Q: What is the target, and where does the binder sit?

A: It is a Tat pathway signal sequence domain protein from Rothia, possibly just one domain. The binder, a nanobody, sits against its helices. All structures and binding outcomes here are computed predictions, not measurements.

Q: Here is the target: MTELGTSRRRFLRAAAVGIPAAGALAVGSTLTAPAANAAQASSTPSNQNQNPEAQGAATNAQYLSEKAKNFHILLDMYKQAGDAVDATQLTQEAQRIRGAADESNSPFPSRPVSWAGVQLERDRMQLAAKINYAAMRAEELADERTRAGGGVPQGRDAVRQAAQRRVIYRVLSSASRDTDALVTKLENLAKGR

And the starting nanobody, our first parent, numbered sequentially: QVQLVESGGGLVQAGDSLRLSCAASGRTFSIEAMGWFRQAPGKERERVASILSDGSITDYADSVKGRFTISRDNAKRTLYLQMNTLKPEDTAVYYCAAFRDFSFKYWGQGTQVTVSS

Backbone model:
């Protein structure tokens, strides 16, 4: 957490000053669930091997595609749990979301060298902020349930918890769509589009 | 970096409406979410409402749902809180805050809202 705080300040200064090659995107690979070893994202030997921007974009696209798969798993687990869960389950959910958020704070493996590439790093930073917001909300909800005794909520508490979980899910779903869109943009940049 | 300045607070009667404004300046393009928080005397600060920067998702504390509306005007870089049907328990200092880099990092100095019975 402290290291990430320091890295965040470094990336913030870079983003605040405009278009430096700083910052990157990571998406939740900390879901401790065994990743299904689905077919590896295909290798991307590209016809742009001599173009450093296209090579970097291909590397970043492959990296982010793996994180997108993990994020979809996180979403499925969150939805399958249902709304009437106890503090232990909420804490585990918050930890998974925080893990995705922490990973999303990492810069892309390959630094951009063009305006188009810098814009995609800005997109990554905005995506990371959205996931970090969801993590904060999930942590607050877990803490609230714990202070209320930790058990499965009843009555008005159950209605309230369901509503808050839906907000968190909507933010996570929005982040998942943004992640998928960013992969497509990186793939396009890798192809010279 | 980001500066936030609230306005629109004041003394009103129960049942009245108020509209709070929060002017944002500085490097605001990377702010993902904004929110209104309040702190009554002797109580912890609480989130009243929040909105994602693209406007797509709003959320409210149960105590204000249906009475308060958060909104934003990107052209003016301004966040609003429309507060209808005010109650004495809404009396608090209201703060505008912006979420960046893993937390609500930027805060205004607050504006007082007092609701008399």

In the first candidate, the edit is F104->L. The binder's F104, in CDR3, rests against the target's Y133 and M136. True or false: predicted binding weakens.

A: True. The model cannot place this candidate reliably. Leucine is also hydrophobic, so the broad aromatic ring may be what matters.

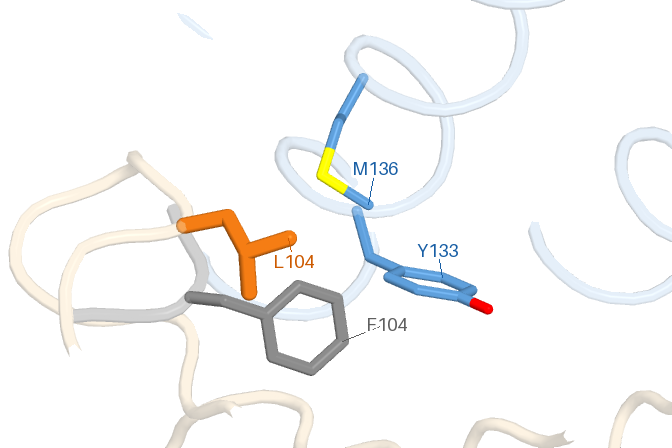
F104->L beside target Y133 and M136, with the old side chain gray, the new one orange and target residues blue. Dashes in these pictures mark polar contacts in a single prediction; the description keeps to bonds found in a majority of the models.

Q: E32, in CDR1, lies against target A129 and K130. Would binding be better or worse after E32->S?

A: Much better, by prediction, making this the parent. S32 hydrogen-bonds to the backbone of A129, and binder L52 now reaches target V171. A short polar side chain probably fits against the helix more easily than glutamate.

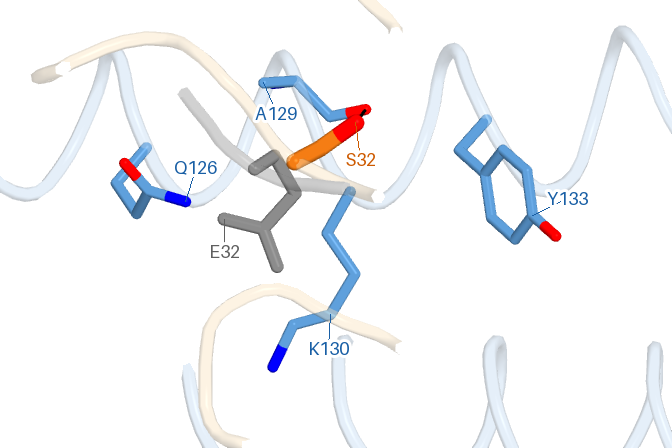
E32->S with target Q126, A129, K130 and Y133.

Q: In CDR2, S50 hydrogen-bonds to target Y133, while L52 touches K130, Y133 and V171. Sort S50->F with L52->I: stronger, weaker or no change?

A: Far weaker in the prediction, with no dependable placement. Phenylalanine removes a hydroxyl and adds bulk, a plausible cause, but the edits are not separated.

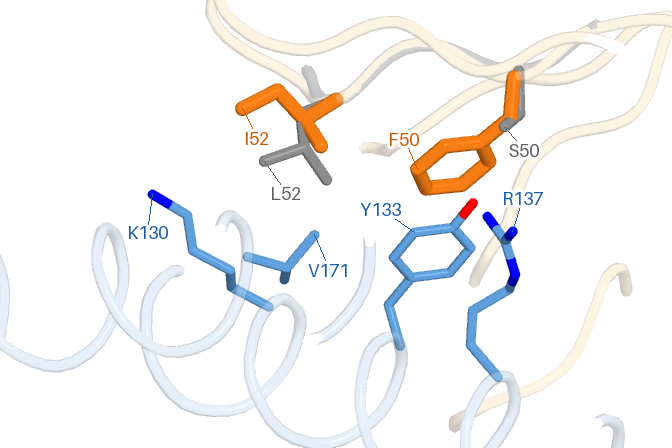
S50->F and L52->I overlaid on the parent's pose, with target K130, Y133, R137 and V171.

Q: S30, in CDR1, grazes target Q126 and A129; F99, in CDR3, meets N132, Y133 and M136. Does S30->R with F99->A strengthen binding?

A: No, predicted binding falls sharply. R30 only brushes M125, and A99 retains just M136. Losing the ring's hydrophobic coverage may explain it, though arginine could contribute.

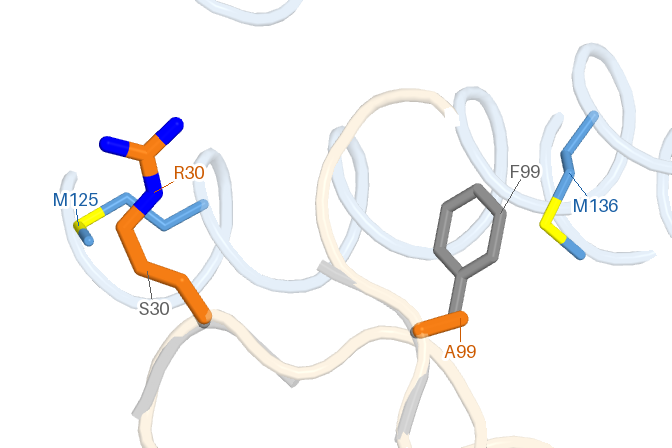
S30->R and F99->A with target M125 and M136.

Q: S103, in CDR3, has no lasting target contact. Give me a call on S103->K: keep, cut or indifferent?

A: Keep; modelled binding improves, and this becomes the parent. K103 makes no lasting contact either, but neighboring F102 gains target R98, A101 and A135. The benefit may come indirectly, through how the loop sits.

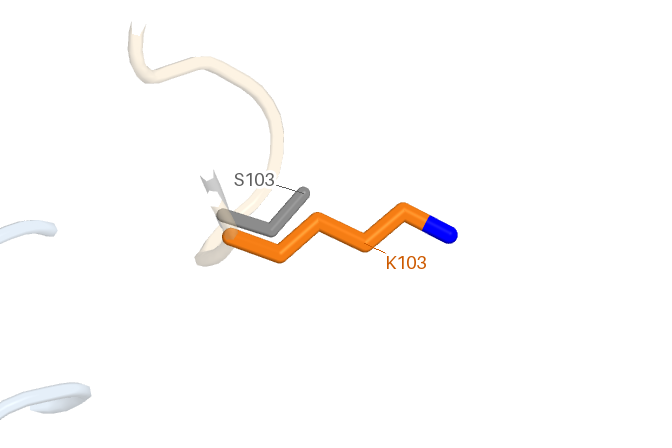
S103->K, with no target residue near enough to draw.

Q: L52 touches target K130, Y133 and V171, and T58, also in CDR2, skims R170. Is L52->D with T58->N likely to be harmful?

A: Yes, it is predicted to be very harmful, and no clear pose emerges. A charge probably suits the nonpolar surfaces of Y133 and V171 poorly, despite the nearby lysine, though T58->N may share the blame.

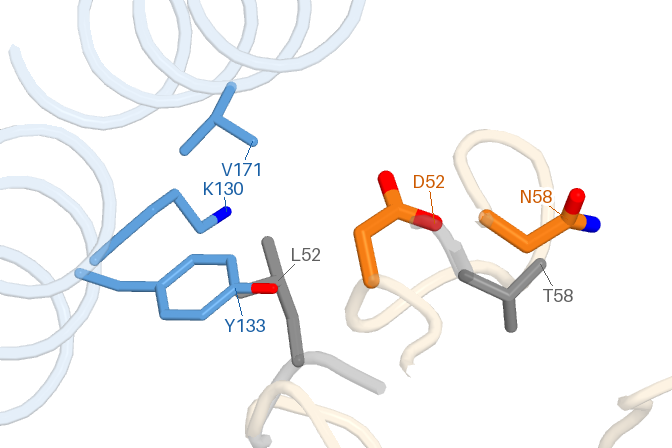
L52->D and T58->N with target K130, Y133 and V171.

Q: D59, in CDR2, forms a salt bridge with target R137 and touches V167. F102 covers R98, A101, N132 and A135. True or false: D59->S with F102->M weakens binding.

A: True, greatly so in the model. S59 keeps V167 but offers R137 only a hydrogen bond, while M102 just grazes R98, N105 and N132. Losing either the charge pair or the ring could account for it.

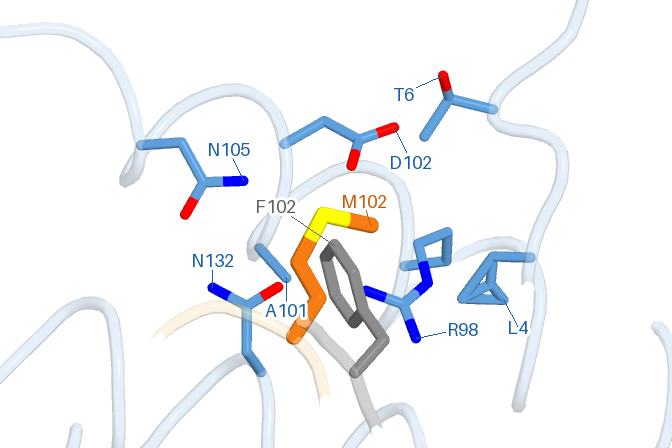
F102->M with nearby target residues including R98, A101, N105 and N132.

Q: Would binding be better or worse after L52->S alone, replacing the leucine against target K130, Y133 and V171?

A: Much worse, the prediction says, with the binder's position uncertain. This single edit suggests that position 52 needs hydrophobic bulk.

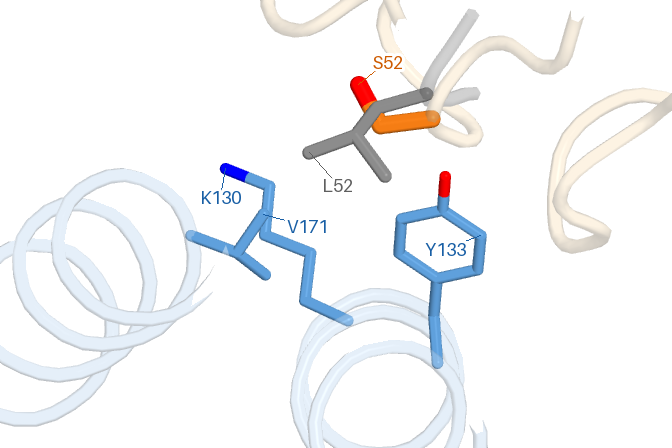
L52->S with target K130, Y133 and V171.

Q: S30 now brushes target R122 and Q126, and L52 has the same three neighbors. Which bin for S30->N with L52->I: stronger, weaker or no change?

A: Stronger, as computed, so both edits enter the parent. I52 keeps all three contacts and N30 only grazes Q126, so the contacts do not explain the gain or assign credit. With isoleucine tolerated here, S50->F looks the likelier cause of the earlier loss.

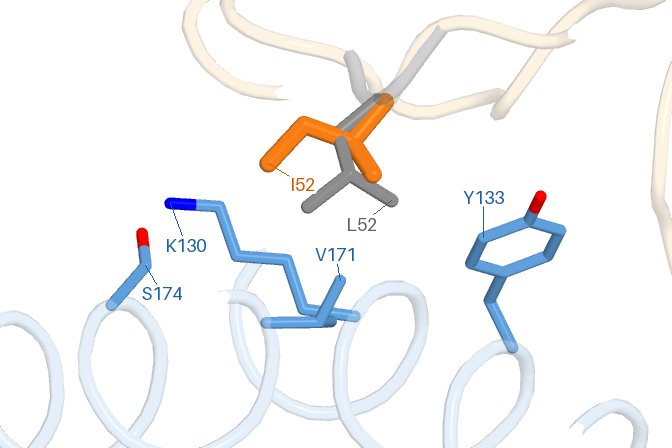
L52->I with target K130, Y133, V171 and S174.

Q: Does F104->D, replacing the ring against target Y133 and M136, strengthen binding?

A: No, it is expected to become far weaker. D104 holds no stable contact, the binder shifts, F99 loses N132, and F102 loses A101 and A135. The ring seems to help seat the rest of CDR3.

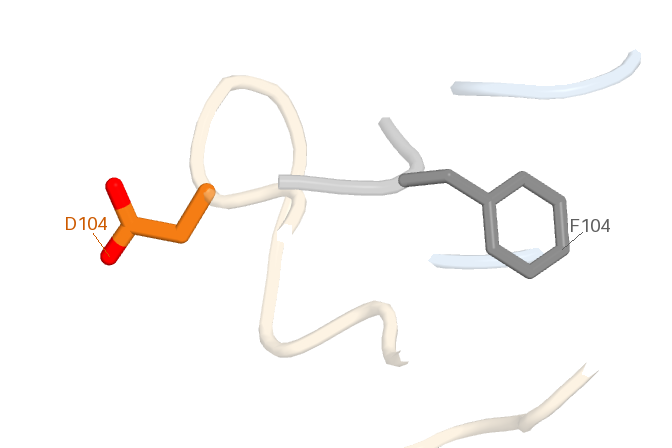
F104->D, with no target residue within drawing range.

Q: S56, in CDR2, lightly touches target R170 and S174, and F104 lies against Y133 and M136. Keep, cut or indifferent on S56->N with F104->I?

A: Cut; predicted binding worsens greatly, with no trustworthy pose. That fits the leucine result, where an aliphatic side chain could not replace the ring, although N56's effect is unknown.

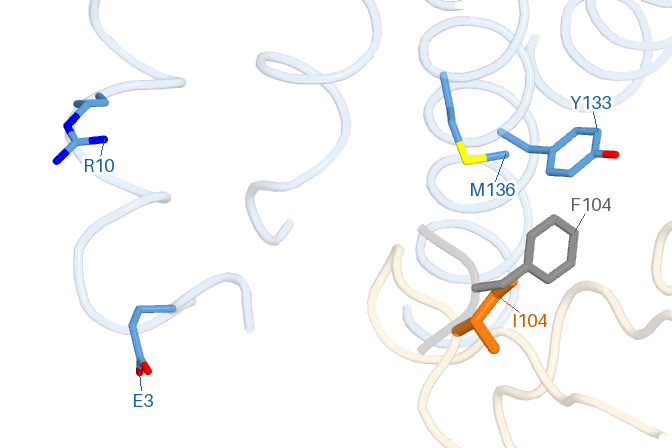
F104->I with target E3, R10, Y133 and M136.

Q: I52 contacts target K130, Y133 and V171, while Y106, in CDR3, makes no consistent contact. Is I52->V with Y106->T likely to hurt?

A: Yes, badly, according to the model. V52 no longer reaches K130, and F102 loses A101 and A135. Valine may be too short, or Y106 may support the loop.

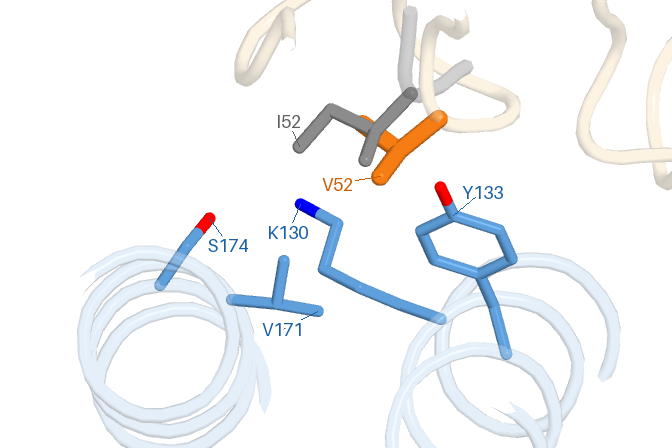
I52->V with target K130, Y133, V171 and S174.

Q: K103 has no persistent partner, and F104 meets target Y133 and M136. True or false: K103->H with F104->R weakens binding.

A: True, by a large predicted margin. H103 grazes R98 and R104 finds no stable partner. The binder moves, and its K105 gains a salt bridge to target E140, but I52, F99 and F102 each lose a contact. The missing ring is again a likely contributor.

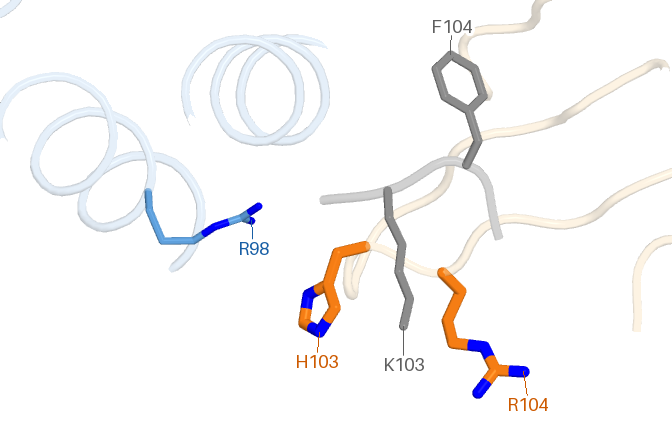
K103->H and F104->R with target R98.

Q: Better or worse after K103->R alone, where lysine has no regular target contact?

A: Worse, in the prediction. R103 also lacks a partner, and the pose shifts: binder F29 gains target R122, M125 and Q126, while I31 loses Q126 and F102 loses R98. Positive charge alone apparently does not explain lysine's benefit.

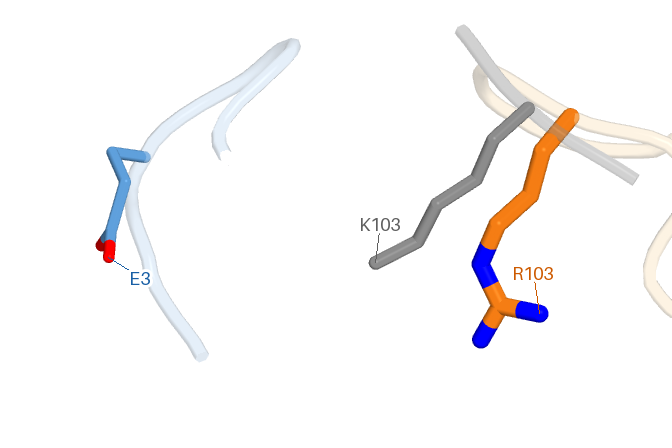
K103->R with target E3.

Q: S50 hydrogen-bonds to target Y133. Sort S50->T: stronger, weaker or no change?

A: Essentially no predicted change, so the parent stays. T50 preserves the hydrogen bond, and F29 replaces I31 at Q126. There seems to be room for an extra methyl group.

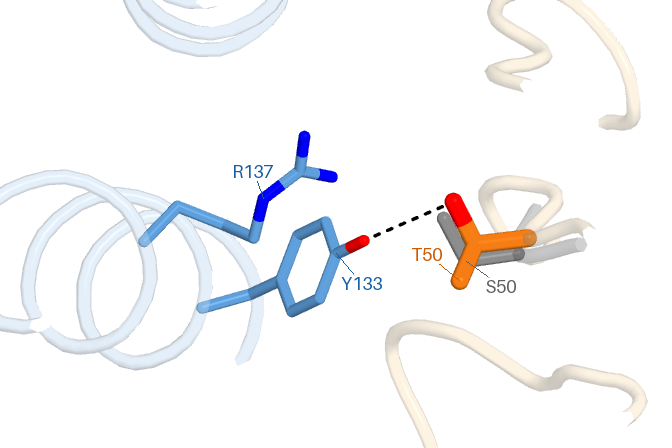
S50->T with target Y133 and R137.

Q: Does K103->Y, at that position without a steady contact, strengthen binding?

A: No, computed binding weakens. Y103 finds no lasting partner, the binder shifts, and F102 loses A101 as CDR1 contacts rearrange. Why lysine does better remains unclear.

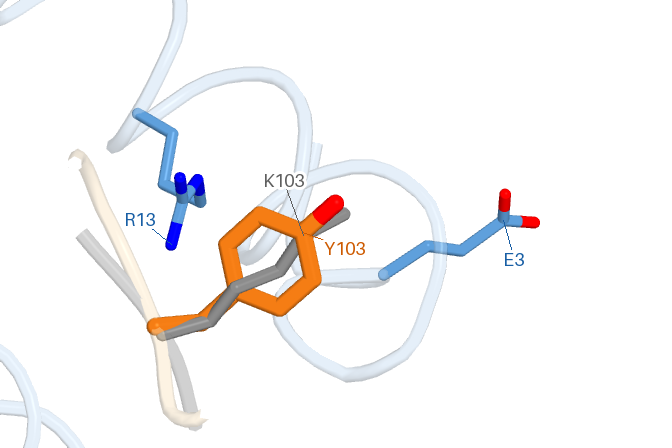
K103->Y with target E3 and R13.

Q: A33, in CDR1, sits against target Y133. Keep, cut or indifferent on A33->V?

A: Cut; modelled binding worsens. V33 still touches Y133, but the pose moves. Binder D54 loses its salt bridge to target K130, while S53 gains a hydrogen bond there. The extra bulk probably nudges the binder out of place.

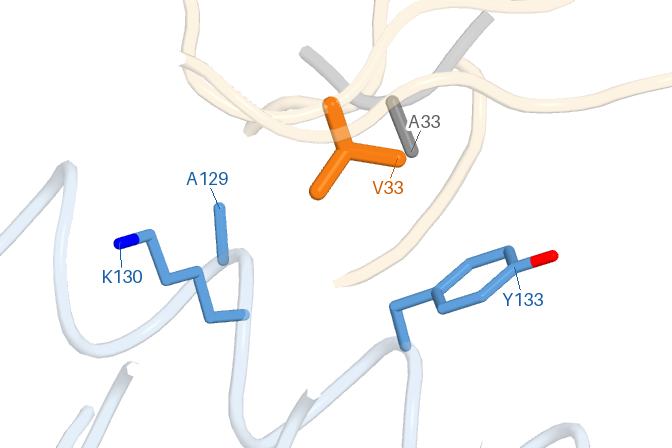
A33->V with target A129, K130 and Y133.

Q: S50 hydrogen-bonds to target Y133, and K103 has no fixed partner. Is S50->W with K103->H likely to be harmful?

A: Yes, severely in the prediction, and the complex has no reliable arrangement. As with phenylalanine, a large ring at 50 probably crowds Y133, though losing lysine may also cost something.

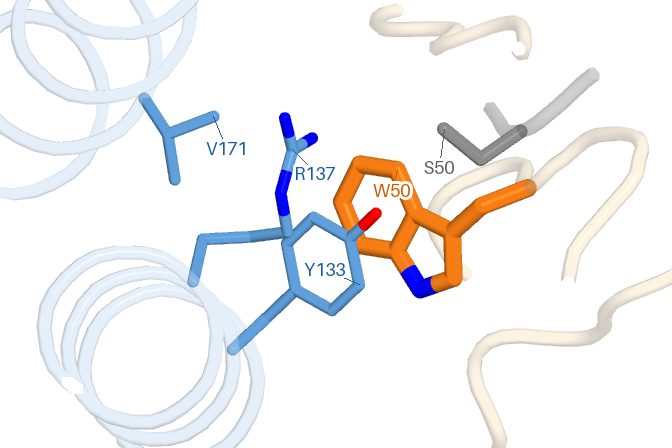
S50->W with target Y133, R137 and V171.

Q: Which design is best overall?

A: The parent carrying S30->N, E32->S, L52->I and S103->K. It is predicted to bind far better than the start, with a confidently modelled interface: QVQLVESGGGLVQAGDSLRLSCAASGRTFNISAMGWFRQAPGKERERVASIISDGSITDYADSVKGRFTISRDNAKRTLYLQMNTLKPEDTAVYYCAAFRDFKFKYWGQGTQVTVSS

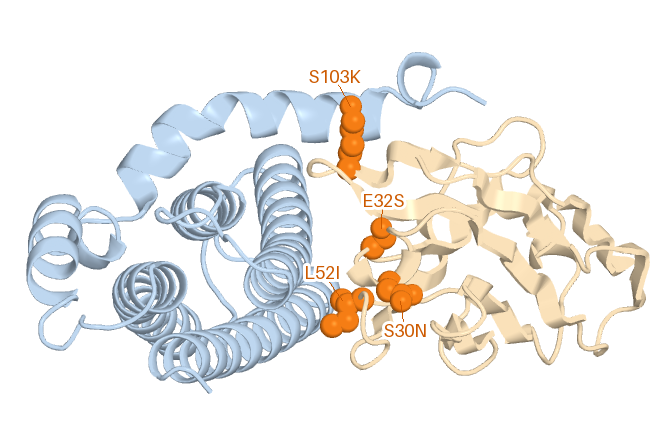
The final complex, with the target pale blue, the binder pale orange and the changed side chains as orange spheres.

Q: What does this target want from a binder?

A: The predictions favor enclosing target Y133 and covering neighboring M136. On the binder, that means phenylalanine at 104, leucine or isoleucine at 52, a small alanine at 33, and serine or threonine at 50. F99 and F102 extend the aromatic coverage, though each was changed only alongside another edit.

Around that core, the modelled salt bridges pair binder D54, D59 and framework R47 with target K130, R137 and E140, respectively, while binder I57 lies against R170 and V171. Serine is favored over glutamate at 32, and lysine at 103, although neither holds a steady target contact in the final model.

The predictions argue against replacing the ring at 104, putting small polar residues at 52, enlarging 33 and, less certainly, placing bulky aromatics at 50.